# Supplementary note: a nanobody interface on a polyhydroxyalkanoic acid system protein

The target was a polyhydroxyalkanoic acid system protein from Planctomycetia, and the binder was a nanobody; both are numbered sequentially along the chains shown.

Target sequence: MANYYVVVPHALGQDEALARLQRFLEDIERRYAPQVSDVRGEWEQNRLEFGFVASGLSIDGAMVVEHESVEVSGPLPLIAAMFRGRIEQTIRDELARLLQ

Starting nanobody, the first working design: QVQLVESGGGLVQAGGTLKLSCAASGSISSFDILAWYRQAPGKQRELVASITGDGTIKYADSVKGRFTISKDNAENTLYLRMNSLKPEDTAVYYCKAVLFIGFSLYEYWGQGTQVTVSS

Here is the predicted structure of the unmutated complex.
Amino acid sequence: MANYYVVVPHALGQDEALARLQRFLEDIERRYAPQVSDVRGEWEQNRLEFGFVASGLSIDGAMVVEHESVEVSGPLPLIAAMFRGRIEQTIRDELARLLQ
Amino acid sequence: QVQLVESGGGLVQAGGTLKLSCAASGSISSFDILAWYRQAPGKQRELVASITGDGTIKYADSVKGRFTISKDNAENTLYLRMNSLKPEDTAVYYCKAVLFIGFSLYEYWGQGTQVTVSS
């Protein structure tokens, strides 16, 4: 089982970052339709547990919003491991867009 | 759009050597997977060799030790050097490129080049 991990710094403070990141899954679903489906997620405090399917690949993970950074990580099925860097970069780009 | 064009096929006697080329119309260095497949008459298309973006190379058991996959990013070309050719290597050989970006999977195939190995 492979894993992915993304960390994006920010200077917004935790409350502002949390407010902006409420749109994370909605933005992914909208921007990458129809390649992304089965989007789900639940927030608990500063942690979002989420999942979706991208071009038939299951991407699950957790986002943790800290005072100066946001971390996203999760497992990858073995068939998706060869695309780890691409998945990480796309997630990193979406986080950066929201945290600017 | 990416276009892939294979060349270098032909008729060769058993034991011979051929080098296949696959020229790409775009940057070859950005693909996540580059591969050679082949399809013999009456058989399904099968993987021959692949190279992933991180440099990992895999070969089908039937060609290991005889074939070498490589690429030249400056020339935007993927290669397959085939040594010790056997009649069972006779097939149409196809170049494939895979790109996964923006959560979309893109696959590109060439039109193929014939390799015929005679006794």
């Amino acid at each position: 089982m492979a894993n992915y991990y993304v960390v994006v710094p920010h200077a917004l403070g935790q409350d502002e970052a949390l407010a902006r990141l409420q749109r994370f899954l909605e933005d992914i679903e909208r921007r990458y339709a129809p390649q992304v489906s089965d989007v789900r997620g639940e927030w608990e405090q500063n942690r979002l547990e989420f999942g979706f399917v991208a071009s038939g690949l299951s991407i699950d993970g957790a986002m943790v919003v800290e005072h100066e950074s946001v971390e996203v990580s999760g497992p990858l099925p073995l068939i998706a491991a060869m695309f780890r860097g691409r998945i990480e970069q796309t997630i990193r780009d979406e986080l950066a867009r929201l945290l600017q | 759009q990416v276009q892939l064009v294979e060349s270098g096929g032909g008729l060769v006697q058993a034991g011979g050597t051929l080098k296949l080329s696959c020229a790409a119309s775009g940057s070859i260095s950005s693909f996540d997977i580059l591969a050679w497949y082949r399809q013999a008459p009456g058989k399904q298309r099968e993987l021959v060799a692949s190279i992933t973006g991180d440099g990992t190379i895999k070969y089908a058991d039937s060609v290991k030790g005889r074939f070498t996959i490589s690429k030249d990013n400056a020339e935007n070309t993927l290669y397959l050097r085939m040594n010790s050719l056997k009649p069972e290597d006779t097939a149409v050989y196809y170049c494939k490129a895979v790109l996964f970006i923006g959560f979309s999977l893109y696959e590109y195939w060439g039109q193929g080049t014939q390799v015929t190995v005679s006794s």

The complexes were modelled and every outcome was computed from those models, so nothing below was measured in a laboratory.

## The far end of CDR3

The first mutant carried Leu105→Thr, near the end of the nanobody's CDR3, and it showed a large predicted loss. The working design stayed as it was. In that design, the side chain of Leu105 lay against the target's Phe83, while its backbone hydrogen-bonded to Ser55 in a target loop. No dependable placement was modelled for Thr105, so its own contacts are unknown. The likely cause is that threonine, smaller and more polar than leucine, was a poorer partner for the aromatic ring of Phe83.

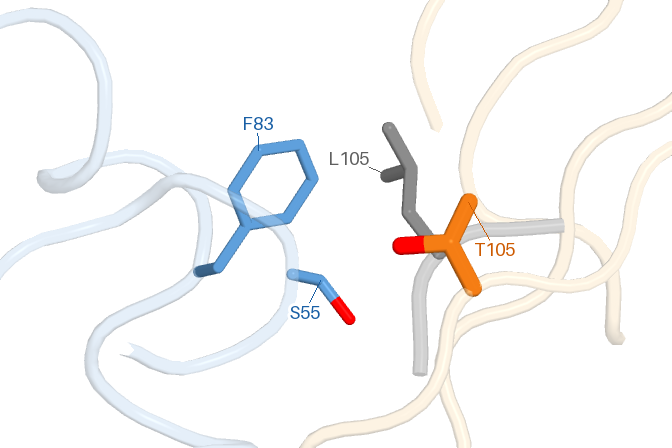
Close-up of Leu105→Thr with the old side chain in gray, the new one in orange and the target's Ser55 and Phe83 in blue. Only one of the repeated predictions is pictured each time, with dashes for its possible hydrogen bonds; only those that persist from model to model count as bonds in the text.

Phe100→Val, in the middle of CDR3, came next, and the modelled interface deteriorated badly. The edit was dropped. Phe100 had reached three nonpolar target residues, Leu57 on a strand and Phe83 and Ile87 on a helix, and its backbone had hydrogen-bonded to the target's Arg86. The position of Val100 could not be modelled reliably. Valine is much smaller than phenylalanine and probably could not cover the same nonpolar surface.

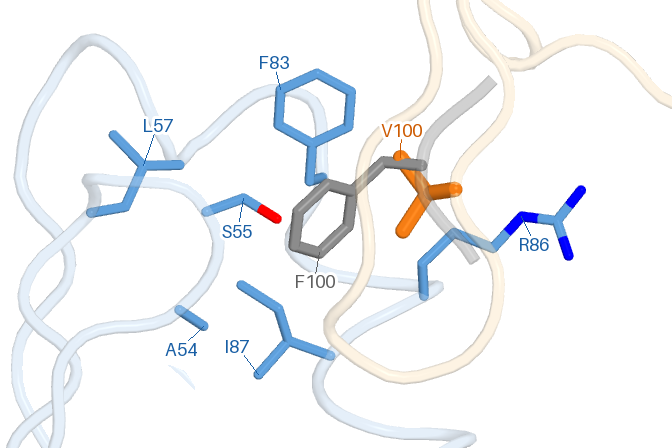
Close-up of Phe100→Val with the target's Ala54, Ser55, Leu57, Phe83, Arg86 and Ile87.

In the third mutant the edit was Phe103→His, also in CDR3, and predicted affinity decreased sharply. Phe103 therefore remained. This residue had the widest set of contacts in the nanobody: it touched Ile28, Tyr32 and Thr90 on the target's helices, Phe52 and Ala54 on its strands and Val36 in a loop, and its backbone hydrogen-bonded to Ser55. The model gave no trustworthy position for His103. Histidine keeps an aromatic ring but makes it polar, which probably suited these mostly nonpolar neighbours less well.

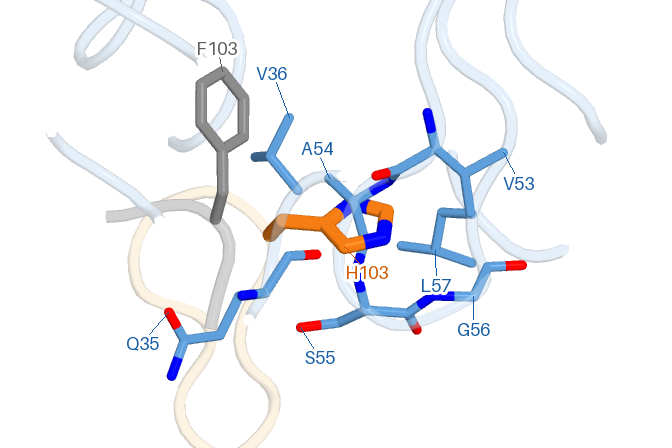
Close-up of Phe103→His, laid onto the earlier design's pose, with the target's Gln35, Val36, Val53, Ala54, Ser55, Gly56 and Leu57.

Another mutant combined Ser30→Tyr in CDR1 with Gly102→His and Phe103→Tyr in CDR3, and it was predicted to bind far more weakly. None of the three edits was kept. In the working design, Ser30 gave a backbone hydrogen bond to the target's Arg86, Gly102 came only marginally near Tyr32 and Thr90, and Phe103 held the broad contacts already described. None of the new side chains could be placed with any assurance. All three edits added bulk or polarity, which may have disturbed a close fit, but the mutant cannot show which of them did the harm.

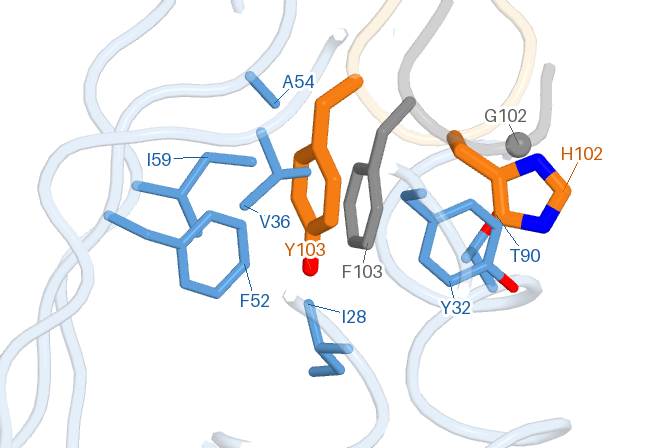
Close-up of Gly102→His and Phe103→Tyr, laid onto the earlier design's pose, with the target's Ile28, Tyr32, Val36, Phe52, Ala54, Ile59 and Thr90.

## CDR2 and the centre of CDR3

Asp54→Glu moved attention to CDR2, and the modelled interface was essentially unchanged. The working design kept Asp54. Neither the aspartate nor the glutamate made a lasting contact with the target. The edit preserved the negative charge and only lengthened the side chain, so a flat result is unsurprising for a residue that was not engaged.

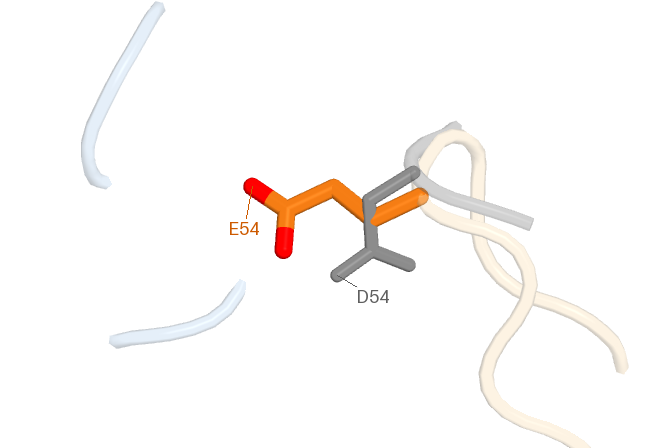
Close-up of Asp54→Glu, with no target residue close enough to be drawn.

With Leu105→Asn, the end of CDR3 was edited again, and the result was a large predicted loss. Leu105 stayed in place. As before, what was at stake was its side-chain contact with the target's Phe83 and its backbone hydrogen bond to Ser55. Asn105 had no reliable modelled position. Asparagine is close to leucine in size but strongly polar, so polarity beside Phe83 is the likelier problem here, and this also fits the earlier loss with threonine.

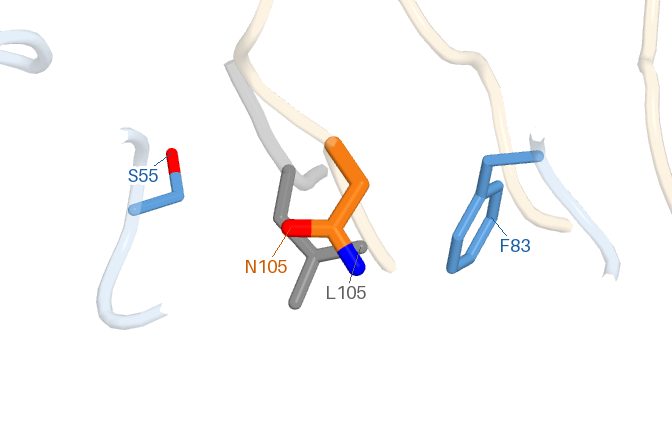
Close-up of Leu105→Asn with the target's Ser55 and Phe83.

Phe103→Val was tried on the same working design, and predicted affinity fell by a wide margin. The phenylalanine was retained. Valine is nonpolar, as Phe103 is, but far smaller. Its contacts could not be read from the model, yet it probably left much of the space between the target's helices and strands unfilled. Taken with the histidine result, this suggests that neither a ring alone nor a nonpolar character alone was enough at this position.

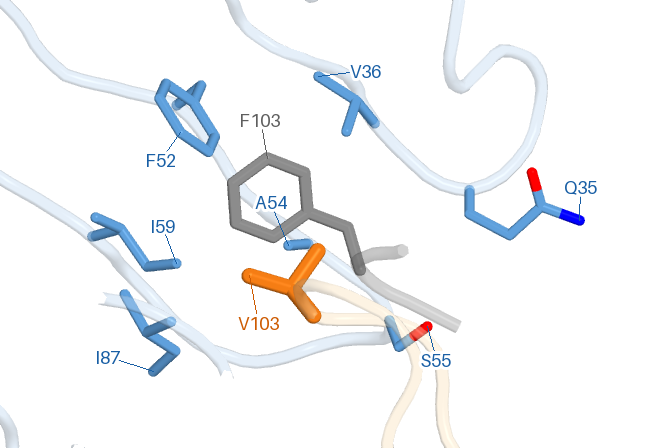
Close-up of Phe103→Val, laid onto the earlier design's pose, with the target's Gln35, Val36, Phe52, Ala54, Ser55, Ile59 and Ile87.

Phe100→Tyr left the ring in place and added a hydroxyl group, and the mutant was predicted to bind much more weakly. It was not carried forward. Phe100 had faced the target's Leu57, Phe83 and Ile87, all nonpolar. No firm placement emerged for Tyr100, but a polar hydroxyl was probably unwelcome in those surroundings.

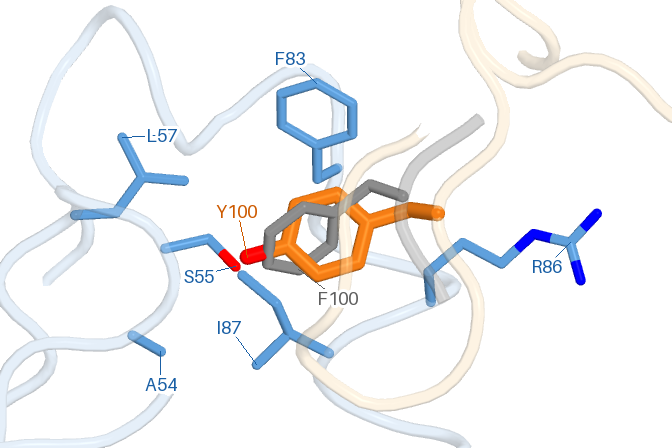
Close-up of Phe100→Tyr with the target's Ala54, Ser55, Leu57, Phe83, Arg86 and Ile87.

## CDR2 and the neighbouring edge of CDR3

Ser50→Phe, at the start of CDR2, gave a clear predicted gain. Phe50 entered the working design. The contacts do not explain this result, because neither Ser50 nor Phe50 held a steady contact with the target in these models. A large aromatic side chain does offer more nonpolar surface than serine, but at this stage any benefit from it was not visible as a defined contact.

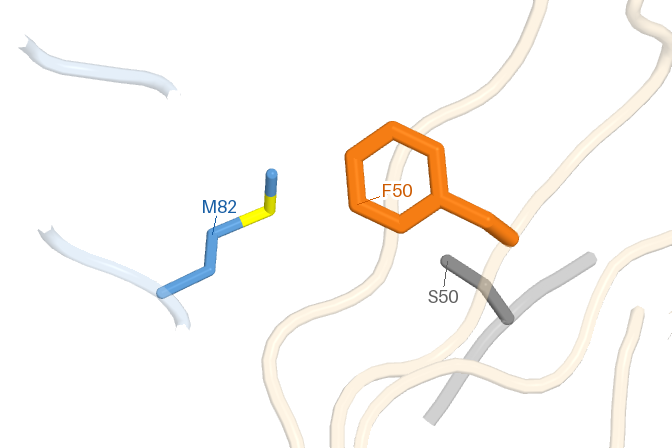
Close-up of Ser50→Phe with the target's Met82.

The next mutant joined Asp54→Glu and Lys58→Tyr in CDR2 with Gly102→Asp in CDR3, and its modelled interface improved plainly. All three edits were carried forward. Glu54 now formed a salt bridge with the target's Arg84, where Asp54 had made no steady contact. Asp102 lay against Tyr32 and gained a backbone hydrogen bond to Gln35, whereas Gly102 had only grazed the target. Tyr58, like Lys58 before it, had no steady contact. The new charge pairing may have contributed, but the three edits were not separated, and Asp54→Glu by itself had changed nothing in the earlier background.

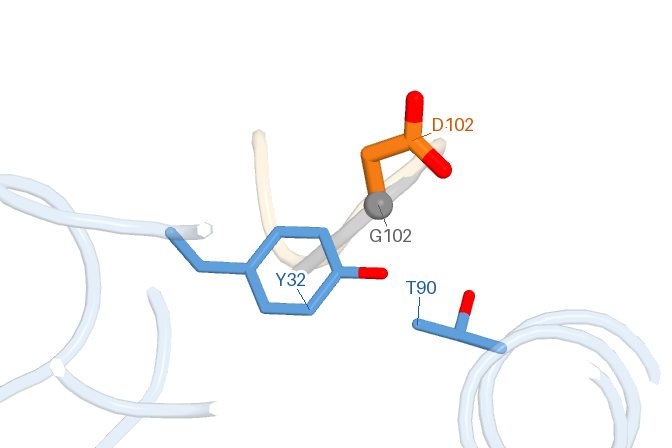
Close-up of Gly102→Asp with the target's Tyr32 and Thr90.

Ser104→Arg, two residues further along CDR3, made no real difference to predicted affinity. Ser104 was kept. Its side chain had hydrogen-bonded to the target's Gln35; Arg104 lost that bond but lay against the same residue. One contact with Gln35 seems to have stood in for the other, as might be expected of a long side chain that can lie along a polar neighbour.

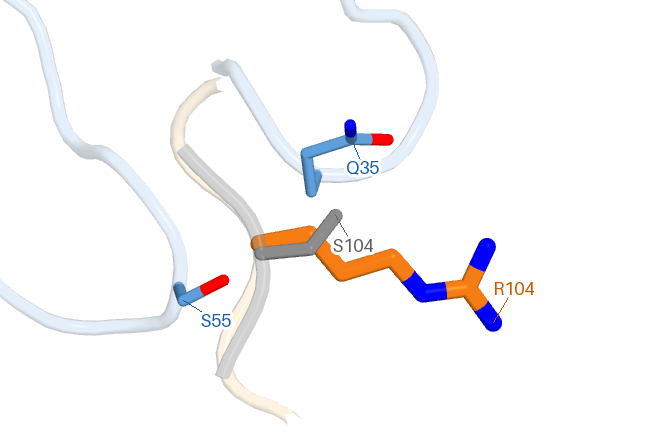
Close-up of Ser104→Arg with the target's Gln35 and Ser55.

## Residue 33 and the base of CDR3

Ile33→Val in CDR1 was combined with Phe100→Leu in CDR3, and the pair brought a large predicted loss. Both edits were dropped. Val33 touched the target's Met82 and Phe83 just as Ile33 had. Leu100 still met Phe83 but exchanged Leu57 and Ile87 for Arg86. Elsewhere in the nanobody, Asp102 lost its backbone hydrogen bond to Gln35, Leu105 lost its own to Ser55, and Phe103 no longer reached Ile59. A few contacts were gained, among them a side-chain hydrogen bond from Glu54 to the backbone of Gly85. The lost CDR3 contacts are consistent with the outcome, though the pair does not show which edit was responsible.

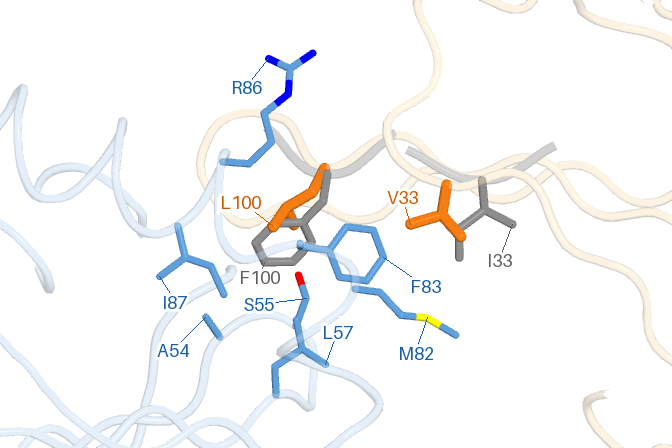
Close-up of Ile33→Val and Phe100→Leu with the target's Ala54, Ser55, Leu57, Met82, Phe83, Arg86 and Ile87.

Ile33→Ser then replaced the same CDR1 isoleucine alone, and predicted affinity increased clearly. Ser33 joined the working design. Ile33 had lain against the target's Met82 and Phe83. Ser33 kept the contact with Met82, gave up Phe83, and added a side-chain hydrogen bond to the backbone of Met82. Around it, three CDR2 residues picked up helix contacts: Phe50 with Ala81, Thr52 with Met82 and Tyr58 with Leu78. In exchange, Ser30 lost its backbone hydrogen bond to Arg86, and Phe100 lost Leu57. The small size of serine may have let CDR2 come closer to the helix.

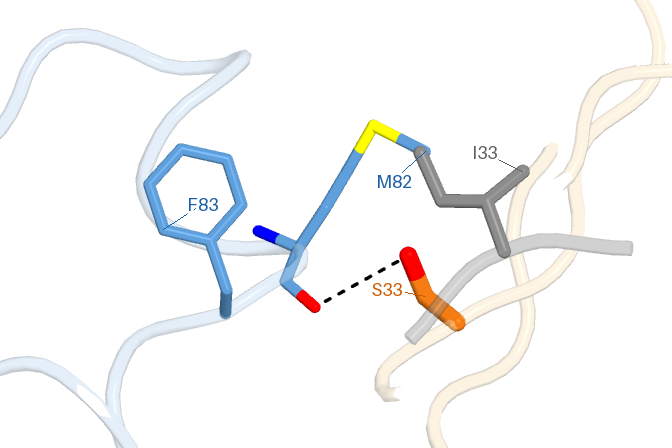
Close-up of Ile33→Ser with the target's Met82 and Phe83.

Val98→Ala, at the base of CDR3, was paired with Phe100→Leu, and the mutant was predicted to bind more tightly, by a clear margin. Both edits were carried forward. Ala98 kept Phe83 but lost the contact that Val98 had made with Met82. Leu100 touched Leu57, Phe83 and Ile87, while Phe100 in the preceding design had touched Phe83, Arg86 and Ile87. Nearby, the framework residue Leu47 now reached Met82, Ile101 reached Arg86, and Phe50 shifted from Ala81 to Leu78. Two smaller side chains may have allowed this closer arrangement, but their separate shares are unknown. Leucine at position 100 had also been part of a losing pair, so its effect appears to depend on its company.

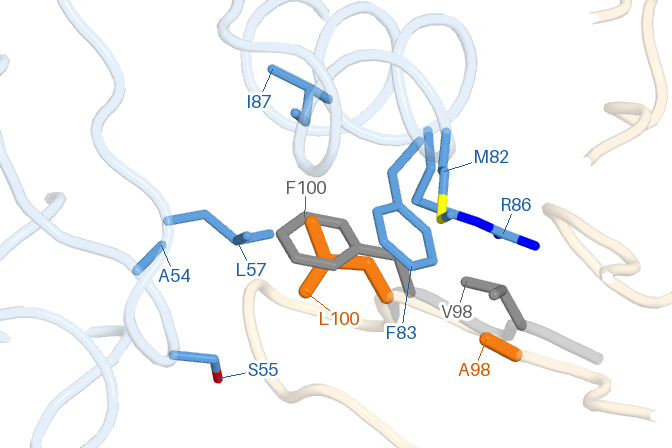
Close-up of Val98→Ala and Phe100→Leu with the target's Ala54, Ser55, Leu57, Met82, Phe83, Arg86 and Ile87.

## The CDR3 tip and Asp32 of CDR1

Ser104→Thr returned to the residue facing the target's Gln35, and the modelled interface neither improved nor deteriorated noticeably. Ser104 stayed. Thr104 preserved the side-chain hydrogen bond to Gln35, though not the additional packing against it, and Thr56 in CDR2 gained a hydrogen bond to Arg84. Serine and threonine both carry a hydroxyl group, which probably accounts for the similar result.

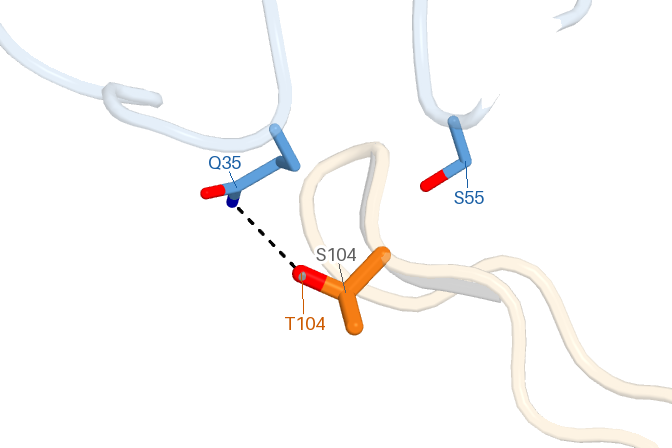
Close-up of Ser104→Thr with the target's Gln35 and Ser55.

Phe103→Ile was a further edit at the broadest contact point of CDR3, and it caused a large predicted loss. The working design kept Phe103. This time the replacement could be placed. Ile103 retained the backbone hydrogen bond to the target's Ser55 and still touched Tyr32 and Ala54, with Gln35 as a new neighbour, but it lost Val36, Phe52, Ile59 and Thr90. Other CDR3 contacts went too, including those of Leu100 with Ile87 and Asp102 with Tyr32. Isoleucine is nonpolar but smaller than phenylalanine and has no ring, so it probably could not span the same group of residues.

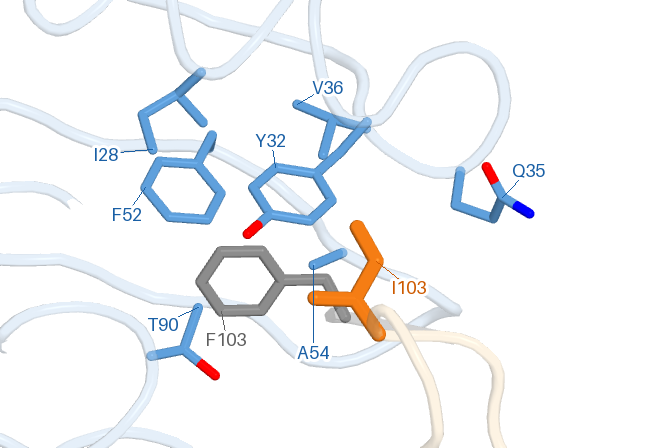
Close-up of Phe103→Ile with the target's Ile28, Tyr32, Gln35, Val36, Phe52, Ala54 and Thr90.

With Asp32→Phe, a charged residue of CDR1 became an aromatic one, and predicted affinity dropped steeply. Asp32 was retained. It had formed a salt bridge with the target's Arg86 and had also rested against Arg86 and Phe83. Phe32 had no dependable modelled position. Whatever it might have offered Phe83, it carried no negative charge to pair with the arginine, and that is the probable reason for the loss.

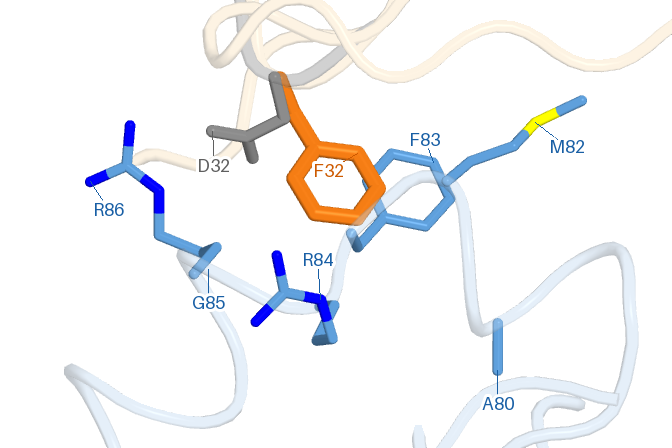
Close-up of Asp32→Phe, laid onto the earlier design's pose, with the target's Ala80, Met82, Phe83, Arg84, Gly85 and Arg86.

Asp32→Lys was then combined with Glu54→Ser in CDR2 and Leu105→Ala in CDR3, and the mutant was predicted to bind far more weakly. None of these edits was adopted. Three established interactions were exposed at once: the salt bridge from Asp32 to the target's Arg86, the side-chain hydrogen bond from Glu54 to the backbone of Gly85, and the contact of Leu105 with Phe83. The model did not fix the new side chains convincingly. Lysine would set positive charge against positive charge at Arg86, a likely handicap, but the blame cannot be divided among the three edits.

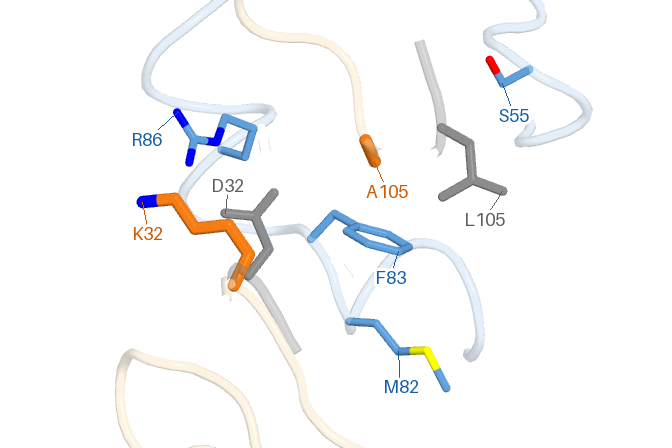
Close-up of Asp32→Lys and Leu105→Ala, laid onto the earlier design's pose, with the target's Ser55, Met82, Phe83 and Arg86.

Ser104→Glu placed a negative charge opposite the target's Gln35, and predicted affinity was practically unaltered. Ser104 remained. Glu104 still lay against Gln35 but no longer hydrogen-bonded to it. Gln35 is polar and uncharged, which may be why it accepted serine, threonine, arginine and glutamate almost equally.

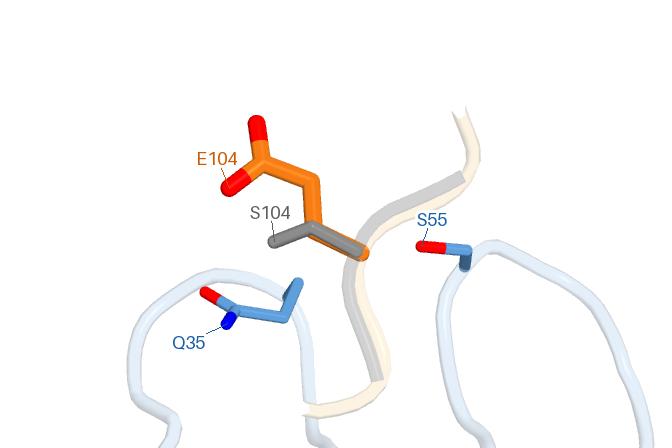
Close-up of Ser104→Glu with the target's Gln35 and Ser55.

The best design overall was therefore the mutant that introduced Val98→Ala/Phe100→Leu, which also carried Ser50→Phe, Asp54→Glu/Lys58→Tyr/Gly102→Asp and Ile33→Ser from earlier rounds. Against the starting nanobody it showed a large predicted gain.

Final nanobody: QVQLVESGGGLVQAGGTLKLSCAASGSISSFDSLAWYRQAPGKQRELVAFITGEGTIYYADSVKGRFTISKDNAENTLYLRMNSLKPEDTAVYYCKAALLIDFSLYEYWGQGTQVTVSS

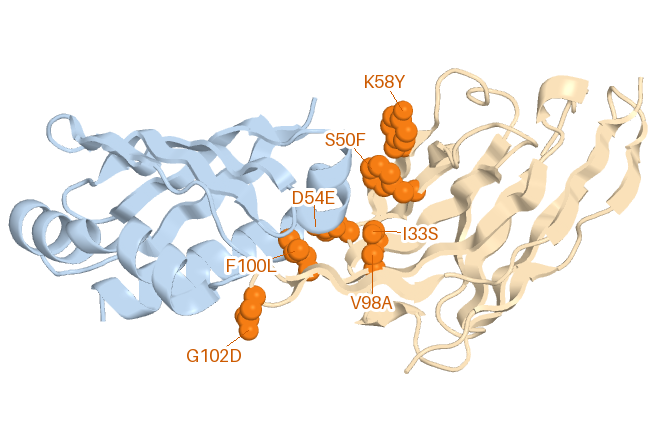
The whole final complex, with the target in pale blue, the nanobody in pale orange and the side chains that differ from the start as orange spheres.

## What this target wants from a binder

The predictions favor a binder whose CDR3 fills the nonpolar surface between the target's helices and strands. Position 103 is the clearest case: phenylalanine is preferred, and histidine, valine and isoleucine each cost much predicted affinity alone. Tyrosine also appeared in a losing mutant, but only alongside other edits. Position 105 favors leucine against Phe83; threonine and asparagine both lost, and alanine was tested only in company.

Position 100 needs a nonpolar side chain of sufficient size. Valine and tyrosine are best avoided there, while leucine is supported only together with Ala98 and Ser33. Whether Ala98 helps by itself remains open.

In CDR1, the predictions favor a negative charge at position 32, facing Arg86. Phenylalanine there was costly, and lysine was part of a losing combination. At position 33, a small polar serine is preferred to isoleucine beside Met82.

In CDR2, phenylalanine at position 50 is favored, and in the final model it touches Leu78 and Met82. Glu54, Tyr58 and Asp102 are supported as a group: Glu54 alone was neutral at first, and the other two were never tested singly. Position 104, facing Gln35, tolerates small, charged or polar side chains with little predicted effect, so it offers little to gain from the kinds of change tried here.